Researcher: This site on Protein yippee-like mixes greasy methionine and isoleucine side chains with acidic and basic ones. How can a binder cover the former without stranding the charges?

The target: MGVVFLEHPNGPRYYCCKTCHSTPLTNRSEIMSTRFQGATGRAYLFRSCINVRLLKAETRMMITGRHKVRDVVCKLCSVKLGWWYEFATEEDQRYKEGHFILERDLIEEQTGLVESSDTSVDQNDQYM

The starting minibinder, 83 residues long: MSKLERFFRKLVRRLERFISVMRKGFNPEFGDMDPEYFIENLERRFYRNLREGKIDRKTERRIKRLLREAKRLRRELERRRRQ

This is the structural model for those sequences.
Amino acid sequence: MGVVFLEHPNGPRYYCCKTCHSTPLTNRSEIMSTRFQGATGRAYLFRSCINVRLLKAETRMMITGRHKVRDVVCKLCSVKLGWWYEFATEEDQRYKEGHFILERDLIEEQTGLVESSDTSVDQNDQYM
Amino acid sequence: MSKLERFFRKLVRRLERFISVMRKGFNPEFGDMDPEYFIENLERRFYRNLREGKIDRKTERRIKRLLREAKRLRRELERRRRQ
């Protein structure tokens, strides 16, 4: 592999790949849901990710129905971190399409250069 | 078919799928929504919609049986994995 260019997050709290400790993946503010599960346990659904690669598409029968997904790996160290939802067959599951699952035990939270002010904003998203 | 009837039929199908997946030996690599949360969400929606209209008693009893079995399988899986 040649030179790997990494994007950098602009948020005060973000997650990195736990294996390589330095590859940033997504801002904490991108969490859509904390009520997911993967191979290593609890997983979070994120709106977007950086510095990842998507593997080939696979069809998986999940507890919420059949999905087309791609495994998500760290761009730098290639460890599997979760998956990306390409397509969901059930209409009420389509909110996941285009979004990423990262497994909690495979990522590590870090603090950015500028800490977020504590605003206690109301977050009334009803996904879940 | 009414909107409410479609909801309950879909609910049966989702519970049966969940039970089938759990009986085959739930594969964590194909995880998705947290199983406990999934069941709680379906149960909450079931009772909410039951208040808005009636379904036939056979279907109501069927959904209640499916919910009990789903909860049993989830608890059994949790007990075996990491306790």

Modeller: Each variant edits the parent, meaning the best design so far, and is compared with it. All structures and outcomes here are computed, so they are plausible but unconfirmed by measurement.

Researcher: Take R14E with D32Y. Arg14, in binder helix 1, pairs with target Glu90 and Asp92. Asp32, in the following loop, pairs with target Lys96, touches Met62, and hydrogen-bonds to Thr64, Tyr85 and the Gln37 backbone.

Modeller: The modelled interaction gets far weaker, with no reliable binding arrangement. Glutamate probably repels the target's acids, and tyrosine may disrupt the polar network.

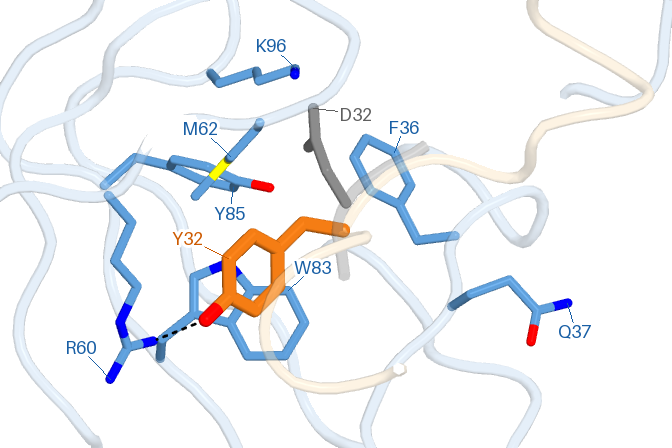
D32Y near target Gln37, Tyr85 and Lys96, with the old side chain gray, the new orange and target residues blue. In every panel, a dashed line is a polar contact in that particular model; some don't hold up in repeat predictions, and the text doesn't count them.

Researcher: What about F26V with D32K? Loop residue Phe26 touches target Ile63, and Asp32 holds that network.

Modeller: This variant badly underperforms in silico and cannot be placed confidently. Lysine may repel target Lys96, though valine could also contribute.

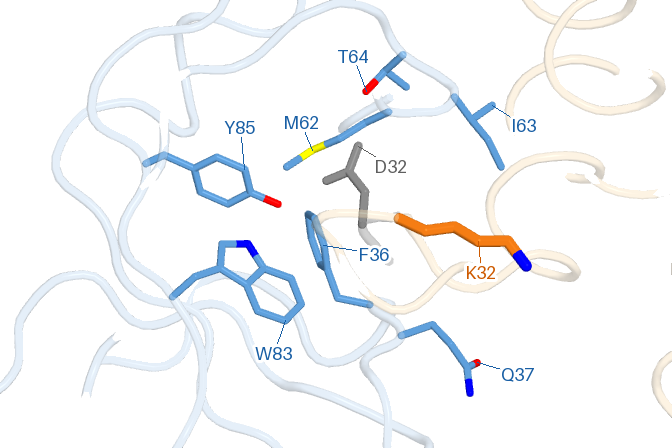
D32K near target Gln37, Thr64 and Tyr85.

Researcher: And D32S alone, replacing the partner of target Lys96?

Modeller: It is predicted to weaken binding. Serine keeps the backbone bond to target Gln37 and touches Ile63, but loses Met62, Thr64, Tyr85 and Lys96, suggesting that the carboxylate matters.

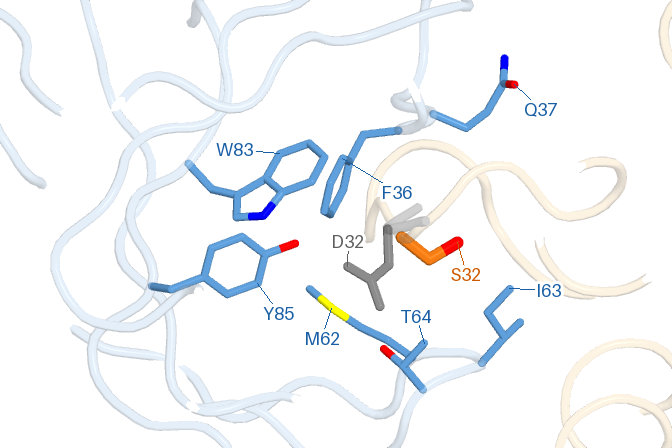
D32S near target Gln37, Ile63 and Tyr85.

Researcher: R14L with F38D? Arg14 meets the target's acids, while Phe38, in helix 2, rests against target Ile63 and Thr64.

Modeller: Predicted binding weakens sharply, leaving no trustworthy geometry. Lost salt bridges and a charge beside a greasy surface are both plausible causes.

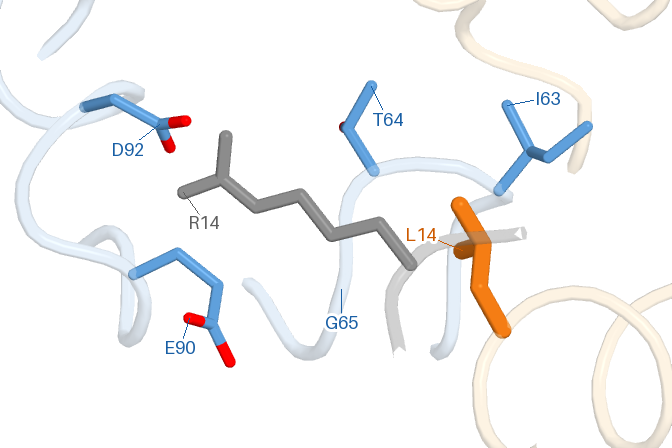
R14L near target Glu90 and Asp92.

Researcher: M33Q changes a loop methionine lying against target Thr64. What happens?

Modeller: The modelled interaction is about unchanged, so the parent stays. Glutamine still touches target Thr64 and adds Met128; its similar length may let it stand in.

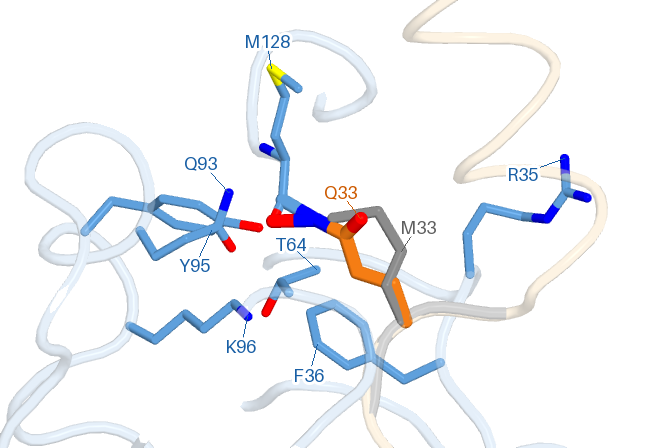
M33Q near target Thr64 and Met128.

Researcher: F26D with Y37Q? Phe26 contacts target Ile63, and Tyr37, in helix 2, leans on target Arg35.

Modeller: The pair underperforms in silico. Gln37 hydrogen-bonds to target Arg35, but Asp26 has no lasting contact, and binder Pro28 loses its backbone bond to target Ala39. The loop may have loosened.

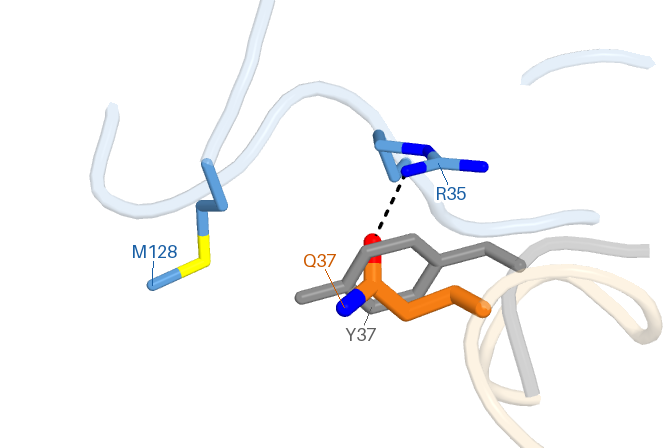
Y37Q near target Arg35 and Met128.

Researcher: R17N with D32Q? Arg17, in helix 1, touches target Met61 and Gly65 and pairs with Glu90; Asp32 has its polar network.

Modeller: The modelled interaction gets weaker. Both replacements hydrogen-bond to the target backbone around Ile63, which apparently cannot repay the lost salt bridges.

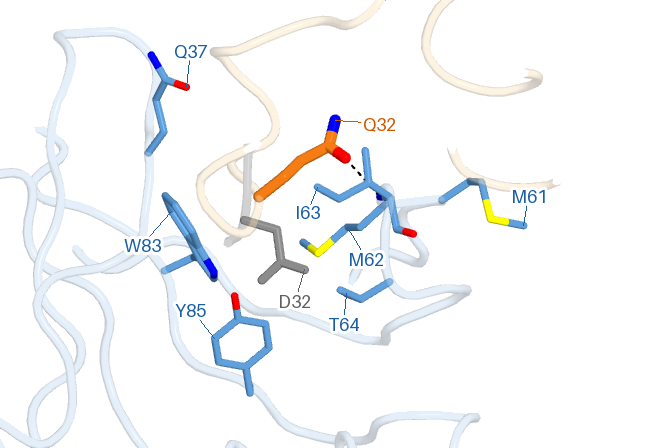
D32Q near target Gln37, Met62 and Ile63.

Researcher: How about Y37D, replacing the ring against target Arg35?

Modeller: That is predicted to strengthen binding and is carried forward. Asp37 keeps the contact and adds a salt bridge, so charge pairing is the likely reason. Meanwhile, binder Lys10 replaces Arg17 as a partner of target Glu90.

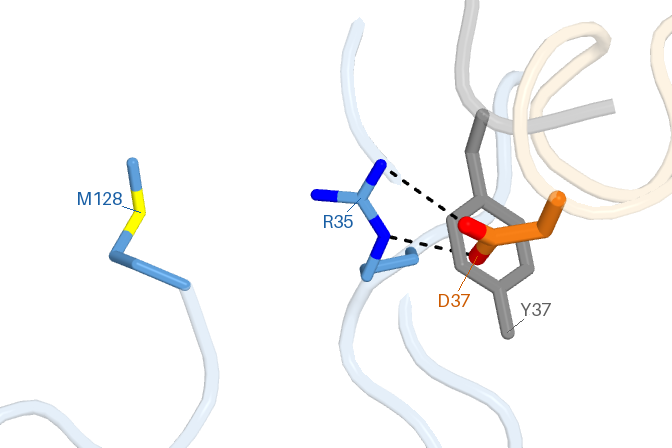
Y37D near target Arg35 and Met128.

Researcher: G31F with P35F? Loop residue Gly31 grazes target Gln37, Met62 and Trp83; Pro35, in helix 2, touches target Ile63.

Modeller: This variant underperforms heavily in silico, with no dependable placement. The rings may crowd the interface, or the backbone may need glycine's flexibility or proline's constraint.

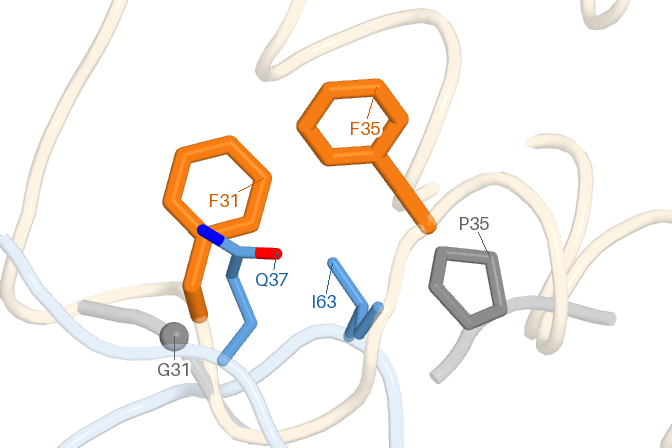
G31F and P35F near target Gln37 and Ile63.

Researcher: R13K with R17D, both in helix 1? In this parent Arg13 has no persistent contact, and Arg17 touches only target Met61.

Modeller: The modelled interaction gets stronger, and both edits are kept. Lys13 stays unengaged, Asp17 still touches target Met61, and binder Val21 now meets target Met61, Met62 and Ile63. That packing may explain the gain, but neither edit can be credited alone.

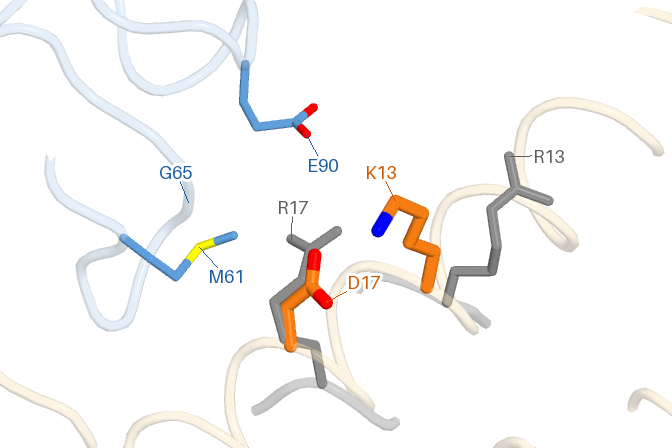
R17D and R13K with target Met61, Gly65 and Glu90.

Researcher: And G31Q, at the glycine skimming target Gln37, Met62 and Trp83?

Modeller: Predicted binding holds about level, so glycine stays. Glutamine contacts target Gln37 and Gly38, and binder Phe30 gains a backbone bond to target Ile63. Why these bring no benefit is unclear.

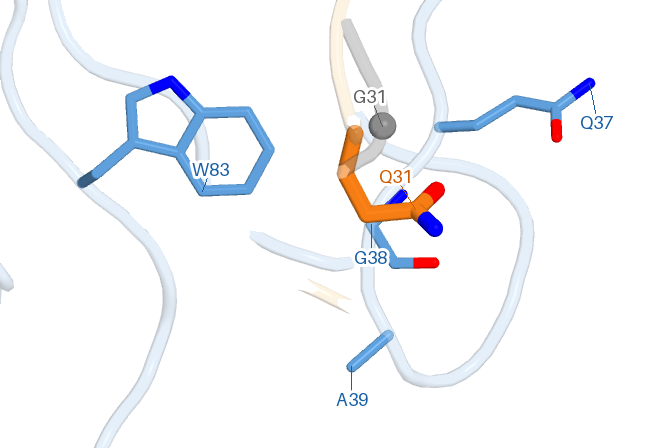
G31Q near target Gln37, Gly38 and Trp83.

Researcher: M33L with L77F? Met33 now touches target Phe36 and Thr64, while Leu77, in helix 3, has no regular target partner.

Modeller: This variant outperforms the parent in silico and replaces it. Leu33 keeps both contacts, Phe77 reaches target Gln37, and binder Asp34 hydrogen-bonds to that glutamine. Broader coverage probably helps, though the edits' shares are unknown.

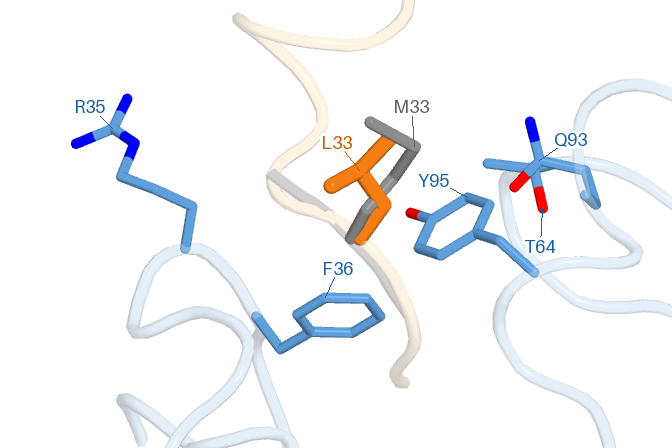
M33L near target Phe36 and Thr64.

Researcher: What does G31Q do in this parent, where Gly31 also brushes target Gly38 and Ile63?

Modeller: Here it is predicted to weaken binding greatly. Glutamine touches target Met62 and bonds to the Met61 and Ile63 backbone. The binder shifts: target Glu90 loses binder Lys10 and Arg14 and lies near binder Asp17. This parent seemingly cannot fit glutamine without upsetting its charge pairs.

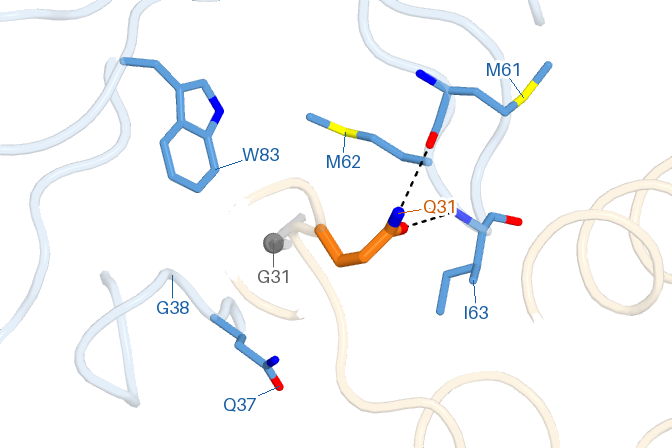
G31Q near target Met61, Met62 and Ile63.

Researcher: And G31L, at that same lightly touching glycine?

Modeller: The modelled interaction gets weaker. Leucine contacts target Gln37 and Ile63, while binder Asp32 loses target Ile63 and its bond to the Thr64 backbone. The added bulk may displace its neighbour.

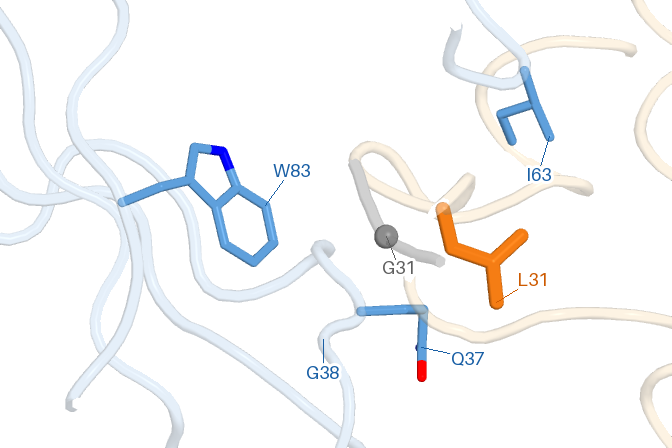
G31L near target Gln37 and Ile63.

Researcher: R14K with V21R? Arg14 pairs with the target's acids and bonds to its Thr64 backbone. Val21, also in helix 1, covers target Met61 through Ile63.

Modeller: It underperforms in silico by a wide margin. Lys14 keeps the salt bridges but not the backbone bond. Arg21 touches target Met61, but trades packing on Met62 and Ile63 for backbone bonds. Binder Lys10 also loses target Glu90. Poorer hydrophobic cover, the missing guanidinium at 14, or both could be responsible.

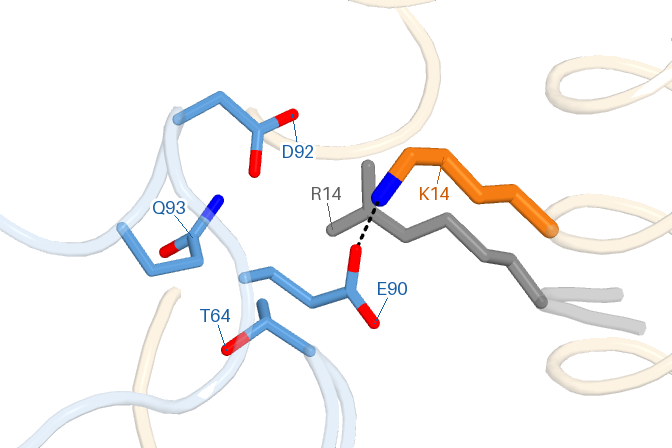
R14K near target Thr64, Glu90 and Asp92.

Researcher: E29K with R74A? Loop residue Glu29 touches target Arg60 near the like-charged Glu58; Arg74, in helix 3, makes no sustained contact.

Modeller: Predicted binding is essentially unchanged, and the parent stays. Neither replacement engages the target consistently, so relieved repulsion may offset lost packing.

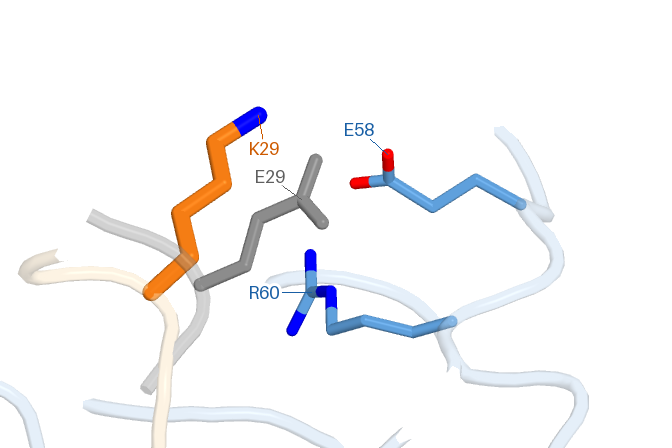
E29K near target Glu58 and Arg60.

Researcher: Which design comes out best?

Modeller: The one carrying R13K, R17D, M33L, Y37D and L77F. It far outperforms the start in silico, with a confidently predicted interface.

Its sequence: MSKLERFFRKLVKRLEDFISVMRKGFNPEFGDLDPEDFIENLERRFYRNLREGKIDRKTERRIKRLLREAKRLRREFERRRRQ

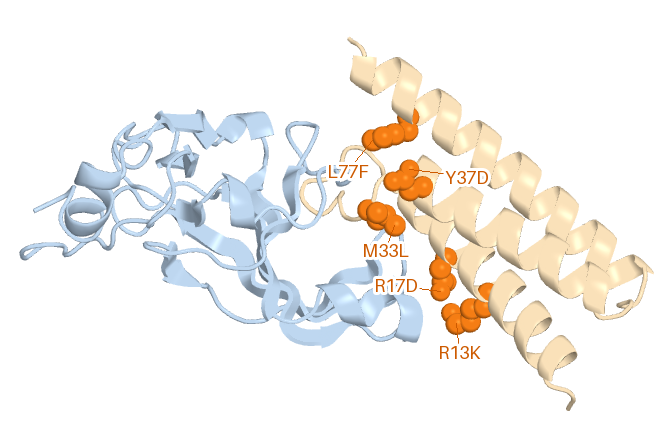
The final complex, with the target pale blue, the binder pale orange and changed side chains as orange spheres.

Researcher: So what does this target want from a binder?

Modeller: The predictions favor hydrophobic cover flanked by matched charges. Binder Phe18, Val21, Phe30, Pro35 and Phe38 gather around target Ile63. Binder Leu33 and Phe77 extend the contact to target Phe36 and Gln37.

Aspartates suit binder positions 32, 34 and 37: the first for target Lys96, Thr64 and Tyr85, the others for target Arg35. Binder Lys10, Arg14 and Arg45 supply positive charge for target Glu90 and Asp92.

The predictions argue against replacing Asp32, and for keeping glycine at 31, where glutamine is tolerated in one parent but not another. Changing Arg14 or putting charge at 21 or 38 also looks risky, although that evidence comes only from paired edits.